# Engineering an Antibody Fv Against a DUF5133 Protein

The target was a DUF5133 domain-containing protein from Actinomycetes.

Target sequence: MLVPDPKVVRTLLTRYASLRIAQAEREKPQTAGELADVSRALCATMGASSVEEAIVKADALLTASRRAAGGDGDLSLAV

Starting Fv, numbered sequentially along each chain: VH: QVQLVQSGAEVKKPGASVKVSCKAFGYTFTSHDIHWVRQAPGQGLEWVGWIVIKYNVANYAQKFQGRVTMTRDTSISTAYMELSRLRSDDTAVYYCARQNNSYMALDIWGQGTMVTVSS VL: DIQMTQSPSSVSASVGDRVTIACRASESVSSKLNWYQQRPGKAPQLLIYAASSLQSGVPSRFSGSGSGTDFTLTINSLQPEDFATYYCQQSKYGPWTFGGGTKLEIK

Predicted structure:
Amino acid sequence: MLVPDPKVVRTLLTRYASLRIAQAEREKPQTAGELADVSRALCATMGASSVEEAIVKADALLTASRRAAGGDGDLSLAV
Amino acid sequence: QVQLVQSGAEVKKPGASVKVSCKAFGYTFTSHDIHWVRQAPGQGLEWVGWIVIKYNVANYAQKFQGRVTMTRDTSISTAYMELSRLRSDDTAVYYCARQNNSYMALDIWGQGTMVTVSS
Amino acid sequence: DIQMTQSPSSVSASVGDRVTIACRASESVSSKLNWYQQRPGKAPQLLIYAASSLQSGVPSRFSGSGSGTDFTLTINSLQPEDFATYYCQQSKYGPWTFGGGTKLEIK
Repeated sequence: MLVPDPKVVRTLLTRYASLRIAQAEREKPQTAGELADVSRALCATMGASSVEEAIVKADALLTASRRAAGGDGDLSLAV
Repeated sequence: QVQLVQSGAEVKKPGASVKVSCKAFGYTFTSHDIHWVRQAPGQGLEWVGWIVIKYNVANYAQKFQGRVTMTRDTSISTAYMELSRLRSDDTAVYYCARQNNSYMALDIWGQGTMVTVSS
Repeated sequence: DIQMTQSPSSVSASVGDRVTIACRASESVSSKLNWYQQRPGKAPQLLIYAASSLQSGVPSRFSGSGSGTDFTLTINSLQPEDFATYYCQQSKYGPWTFGGGTKLEIK
């Protein structure tokens, strides 16, 4: 199983969130179409059957990616 | 007219890779997802995976995970499927098909590409 | 993965006959069920989407019905060009899965 690129996942989630806000503020067919498109992309990327499942998986991946990157803290450079 | 035109037949040895192309005509390429479906001789249809063209992200059936890659080039309206580490049971006709995103069905199919894997 | 079971696997019929093909899903796919026709040596073509909606250009002698797990394709008054293999396919859950096919042969 290939692990999705966290940068791609973050981009899709950000796009999804922006479109959800835009749709809630003012319902438009164009926004609904774009929301459907990004939802399918999230499902494909996360291997999920629904966008709700895809978001859960995406959040878990980004949380794990942040921990693996070491987070902010006391890092020493040996230069 | 709306159509998908695939690259020509391929003959490969076990262990090799194959890359099949699928060029779209007559519609906005980025507005529709592309699926890949294969059919072994005398057998039924088997879903290989799909690519969301707009976002260049793909998902594959588990049996192909790690051996298949789906990509696209929007500048020439072309989708690709690459299958590596070929085996004799990968011998099949490979179809690309366009998804109608409104009703989630494969409404346009390419003519198919025969891939033969033999020693 | 959702298994799609078609029956019969083949059927012999004459021009003018009425034929019914069944498709069963291993769990509910609601109405997300499509039918394809594949003539010998040709790519599949979409016939029915969303269980019962005719694709543009498909003759009205084709009809689909069902929801949930049980679906049927009906062909009224068979024509020579209808002798082909028919596949159902669910689009509710990834991976999308096809039935095993039903071959319709001339008697």

All structures and binding effects described here came from computation, not from measurement.

## The heavy chain and the target helix

The first variant carried the heavy-chain mutation D33T in CDR-H1, where Asp33 formed a salt bridge with target Arg40. Compared with the starting design, which served as the baseline, it was strongly disfavored by the calculation. The Fv could no longer be placed reliably on the target. Threonine is uncharged and cannot replace a carboxylate paired with arginine, so loss of the salt bridge was the likely cause.

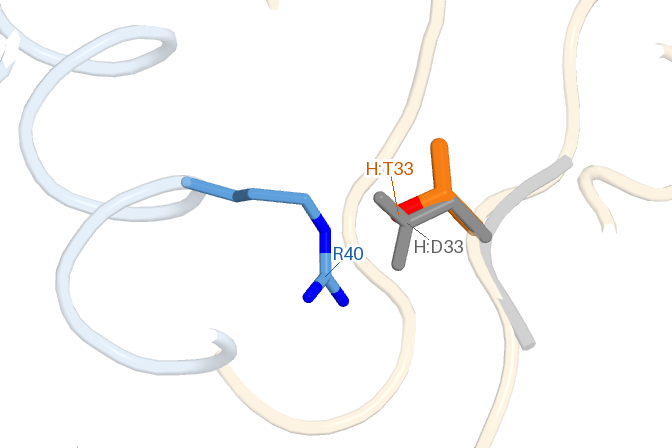
Heavy-chain D33T is overlaid on the baseline pose near target Arg40, with the old side chain gray, the new one orange and the target blue. Only one of the repeated predictions is pictured each time, with dashes for its possible hydrogen bonds; the text counts only contacts that most of the models share.

Heavy-chain W50F in CDR-H2 was next paired with light-chain Y93A in CDR-L3. Trp50 lay against target Ala44, while Tyr93 only grazed target Ser49. The calculation strongly disfavored the pair, and the baseline stood. Phe50 still met Ala44 and Ala93 still grazed Ser49, so the contacts did not explain the result. Both side chains had shrunk, perhaps loosening the packing, but neither could be blamed alone.

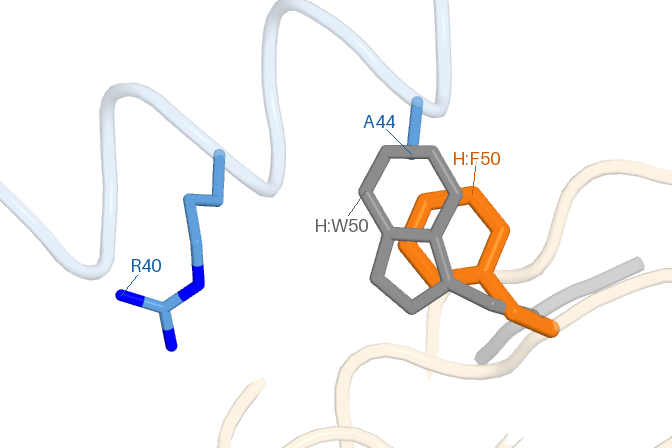
Heavy-chain W50F is shown with target Arg40 and Ala44.

Another variant combined heavy-chain V52D and Y55F, both in CDR-H2. Val52 rested on target Arg40 and Ala41, and Tyr55 spanned target Leu12, Asp37, Val38 and Ala41. This combination was heavily disfavored and was dropped. No dependable model of the complex emerged. Burying a charge at position 52 may have been costly, even near an arginine, although loss of the tyrosine hydroxyl could also have mattered.

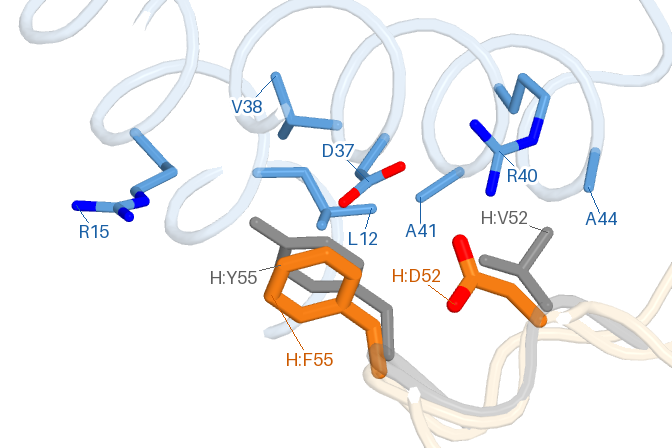
Heavy-chain V52D and Y55F are superimposed on the baseline pose beside target residues including Leu12, Asp37, Arg40 and Ala41.

Heavy-chain Y55Q changed only the tyrosine covering target Leu12, Asp37, Val38 and Ala41. It was disfavored by a wide margin, leaving the starting design in place. Its binding geometry was uncertain. Glutamine can form hydrogen bonds, but it probably could not replace a broad aromatic ring on this largely nonpolar patch.

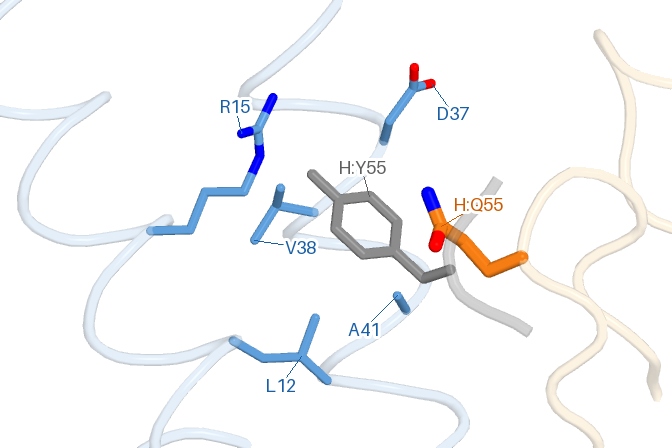
Heavy-chain Y55Q appears with target Leu12, Arg15, Asp37, Val38 and Ala41.

## The light chain and the target loop

Light-chain Y93E and G94F altered adjacent CDR-L3 residues, each in marginal contact with Ser49 in a target loop. The calculation favored this variant, and it became the baseline. Glu93 remained at the fringe of Ser49, whereas Phe94 made a backbone hydrogen bond to it. Replacing a flexible glycine may have steadied CDR-L3 in a shape suited to that bond, but the contributions of the two mutations were not separated.

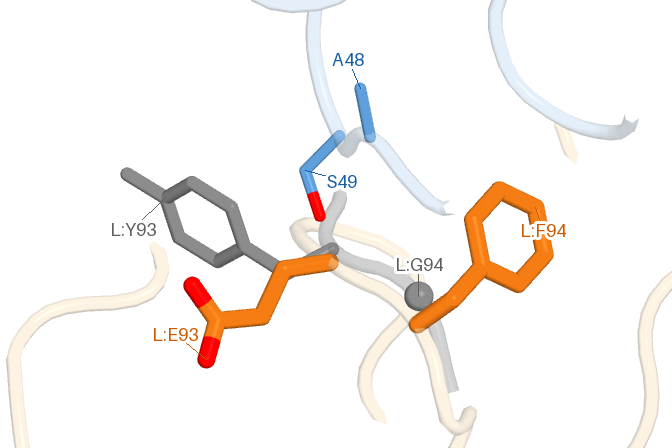
Light-chain Y93E and G94F are shown beside target Ala48 and Ser49.

## CDR-H2 along the helical face

On the new baseline, heavy-chain W50I and V52Y replaced the tryptophan lying against target Ala44 and the valine lying against target Arg40 and Ala41. The variant was strongly disfavored and was set aside. It had no well-defined position on the target. Moving aromatic bulk from position 50 to position 52 plausibly opened a gap at one site while crowding the other.

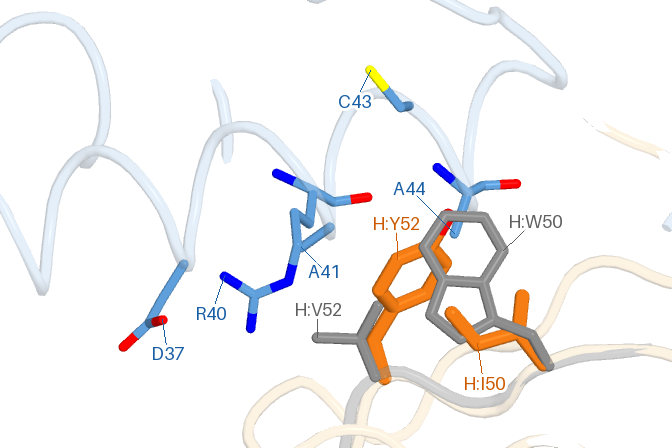
Heavy-chain W50I and V52Y are laid over the baseline pose with target Asp37, Arg40, Ala41, Cys43 and Ala44.

Heavy-chain K54R was then tested with heavy-chain A58L. Lys54 leaned on target Asp37 and formed a salt bridge with it, while Ala58 scarcely reached target Ala44. The calculation sharply disfavored the pair, so neither was kept. The new contacts could not be assigned with confidence. Because arginine preserves the positive charge, its different shape or the added bulk of leucine was a likelier cause than charge.

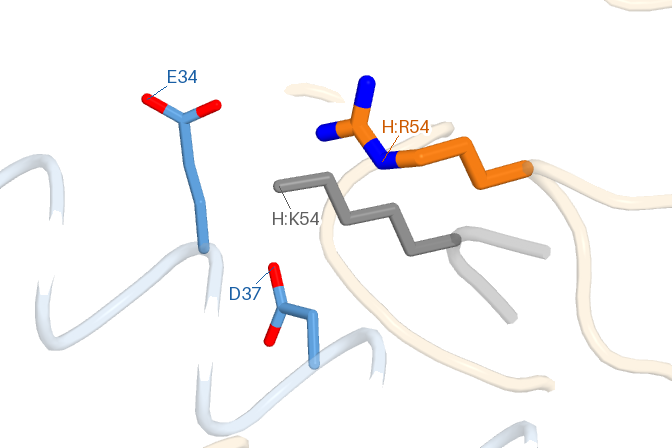
Heavy-chain K54R is drawn with target Glu34 and Asp37.

With heavy-chain Y55H, a smaller ring replaced the tyrosine over target Leu12, Asp37, Val38 and Ala41. This mutation was strongly disfavored, and Tyr55 stayed. The modelled complex was unreliable. Histidine, like glutamine, is smaller and more polar than tyrosine, and together the two results suggested that this site needed a large hydrophobic surface.

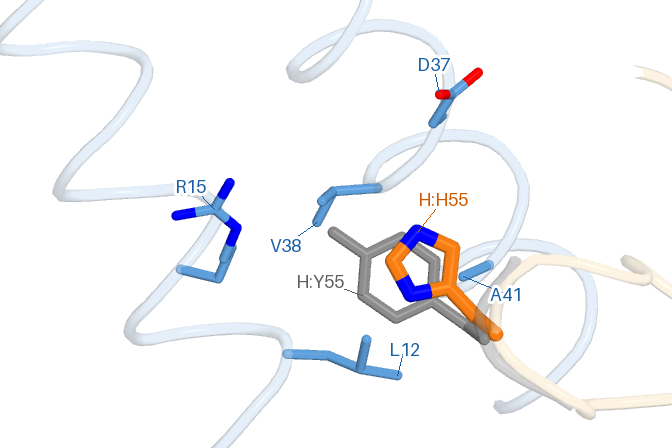
Heavy-chain Y55H is shown among target Leu12, Arg15, Asp37, Val38 and Ala41.

## Around target Arg40 and Ser49

Heavy-chain D33F and Q99L changed both the aspartate paired with target Arg40 and a CDR-H3 glutamine that brushed the same arginine. The calculation heavily disfavored the variant, and the baseline was unchanged. No convincing bound arrangement was found. These nonpolar replacements probably left the arginine without a countercharge, as D33T had.

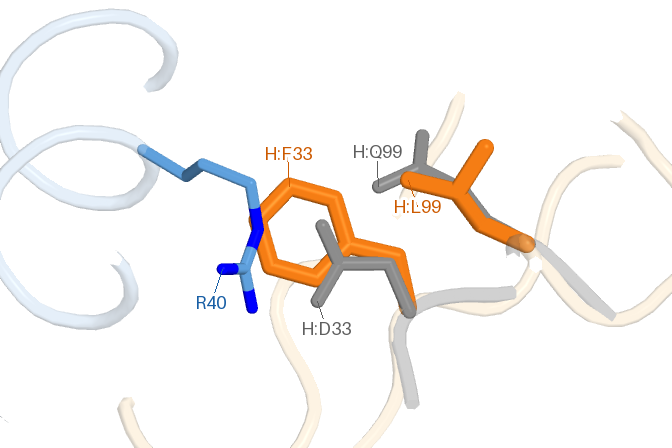
Heavy-chain D33F and Q99L are overlaid on the baseline pose around target Arg40.

Heavy-chain D33W was combined with light-chain E93K. Asp33 supplied the salt bridge to target Arg40, and Glu93 lightly touched target Ser49. Strongly disfavored by the calculation, this variant was discarded. Its placement on the target was unresolved. Tryptophan can stack against arginine, but every replacement of Asp33 had removed the negative charge and fared poorly, pointing to a shared cause. The light-chain charge reversal may have added to the effect.

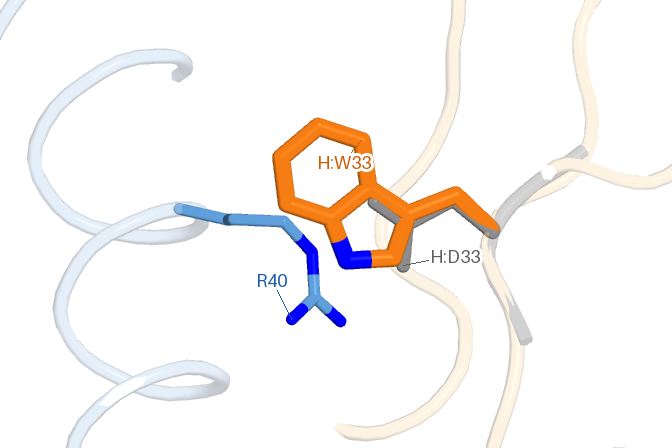
Heavy-chain D33W is superimposed on the baseline pose next to target Arg40.

Heavy-chain Q99M was introduced together with light-chain K92L in CDR-L3. Gln99 made only glancing contact with target Arg40, and Lys92 had no consistent target contact. The pair was favored by the calculation, and both mutations joined the baseline. Met99 still only brushed Arg40, Leu92 now just reached target Ser49, and heavy-chain Tyr55 gained packing against target Arg15. The more hydrophobic side chains may have subtly changed how the Fv settled, although their own slight contacts explained little and neither could take sole credit.

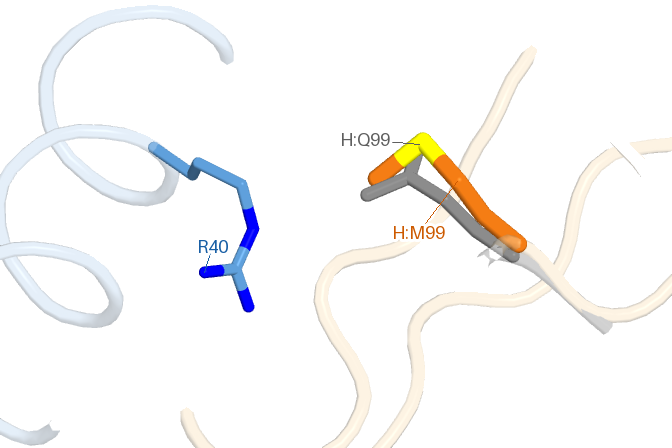
Heavy-chain Q99M appears beside target Arg40.

## The surface from target Arg40 to Ala44

Heavy-chain V52E and A58V came next. Val52 sat against target Arg40 and Ala41, with Ala58 at the edge of target Ala44. Relative to the updated baseline, the calculation strongly disfavored them, and they were not retained. The variant yielded no trustworthy interface. As with aspartate, a charged side chain seemed ill suited to the close packing at position 52, though branching at position 58 might also have interfered.

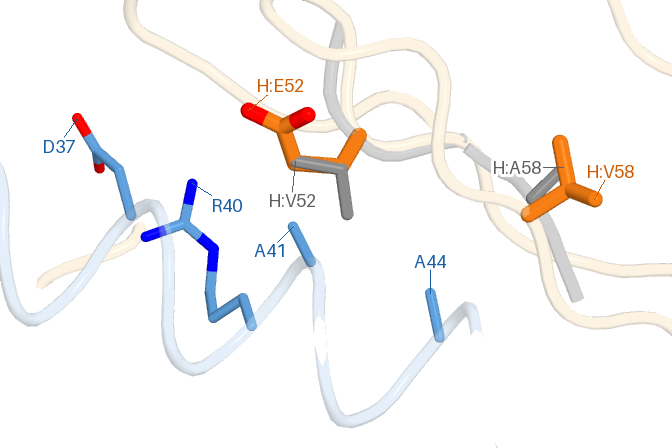
Heavy-chain V52E and A58V are laid onto the baseline pose with target Asp37, Arg40, Ala41 and Ala44.

Heavy-chain V52N was paired with heavy-chain N101A in CDR-H3. Both original residues pressed against target Arg40, and Val52 also met target Ala41. The variant was disfavored by a large margin, and the baseline held. Its binding mode could not be established. Polar asparagine may have matched the surface poorly, while alanine may have withdrawn support from Arg40. Every variant that replaced Val52 had fared poorly, but each also carried a second mutation.

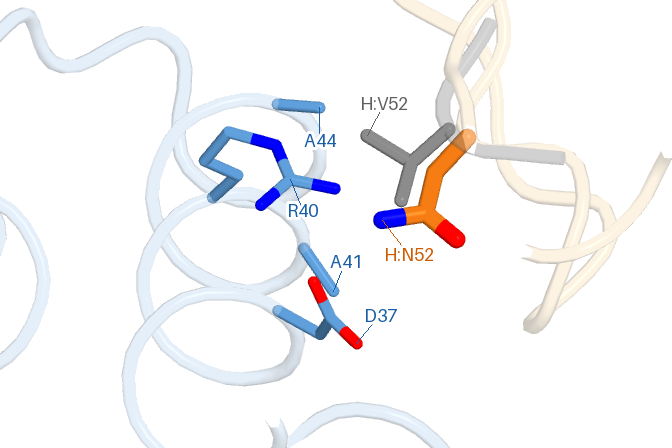
Heavy-chain V52N is overlaid on the baseline pose near target Asp37, Arg40, Ala41 and Ala44.

Heavy-chain V57K and light-chain L92F replaced a CDR-H2 valine resting on target Ala41 and the leucine skimming target Ser49. The calculation strongly disfavored this combination, so both baseline residues remained. No reliable docking geometry resulted. A long, charged lysine was plausibly a poor partner for the methyl group of alanine, but an effect of the larger Phe92 could not be excluded.

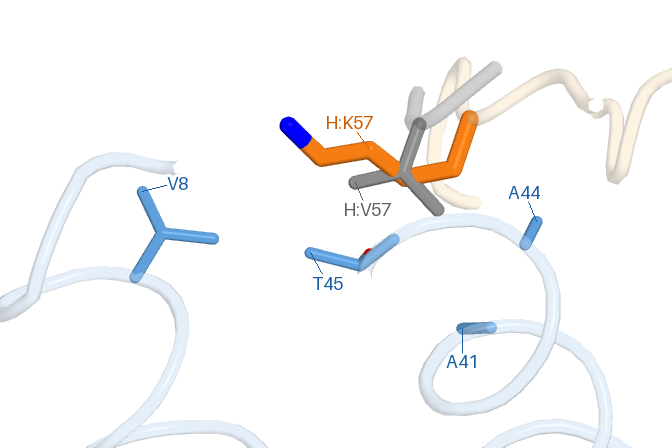
Heavy-chain V57K is shown with target Val8, Ala41, Ala44 and Thr45.

Heavy-chain M104W altered a CDR-H3 methionine that had packed against target Arg40 in the starting design but only grazed it in the current baseline. The mutation was favored by the calculation and was carried forward. Trp104 packed against Arg40, and because it was the only change, the predicted gain could be assigned to it. The broad indole ring probably covered the arginine more fully, perhaps adding a cation–π interaction.

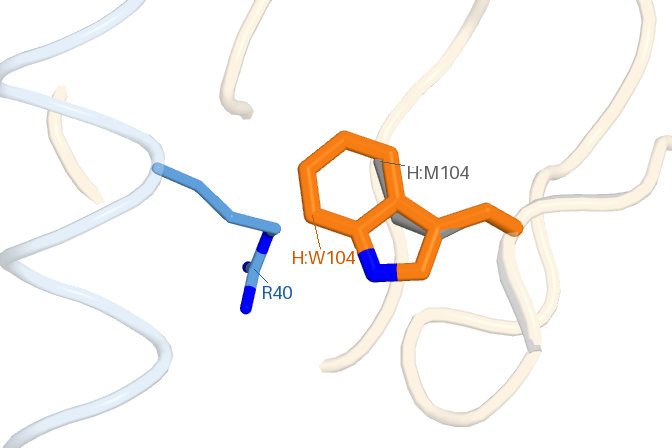
Heavy-chain M104W is drawn next to target Arg40.

## The assembled interface

The best design overall carried heavy-chain Q99M and M104W with light-chain K92L, Y93E and G94F. The calculation strongly favored it over the starting design, and its interface was predicted with confidence.

Final Fv: VH: QVQLVQSGAEVKKPGASVKVSCKAFGYTFTSHDIHWVRQAPGQGLEWVGWIVIKYNVANYAQKFQGRVTMTRDTSISTAYMELSRLRSDDTAVYYCARMNNSYWALDIWGQGTMVTVSS VL: DIQMTQSPSSVSASVGDRVTIACRASESVSSKLNWYQQRPGKAPQLLIYAASSLQSGVPSRFSGSGSGTDFTLTINSLQPEDFATYYCQQSLEFPWTFGGGTKLEIK

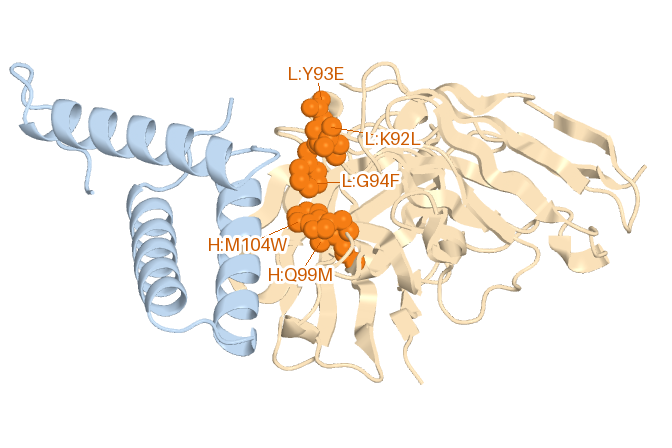
The whole final complex is shown with the target pale blue, the Fv pale orange and the side chains that differ from the start as orange spheres.

The predictions favored a binder that surrounded target Arg40 with both a countercharge and close packing. Heavy-chain Asp33 provided the charge, while heavy-chain Trp50, Val52, Asn101 and Trp104 provided the packing. An aromatic ring was favored at position 104, where it could supplement the salt bridge.

Along the target helices, the favored heavy chain kept compact, nonpolar Val52 and Val57 against target Ala41, positively charged Lys54 opposite target Asp37, and Asn59, which was never varied, hydrogen-bonded to the backbone of target Ala44. It also kept the large aromatic Tyr55 over target Leu12 and Val38, with a hydrogen bond to target Arg15 in the final model. The light-chain edge appeared more adaptable, ending with Glu93 and Phe94 packed against target Ser49 and a backbone hydrogen bond from Phe94.

In the heavy chain, the predictions argued most directly against removing the charge of Asp33 or giving position 55 a smaller, more polar side chain. On the less certain evidence of paired mutations, they also argued against shrinking Trp50, placing polar or bulky residues at position 52, enlarging Ala58 or introducing a charge at position 57.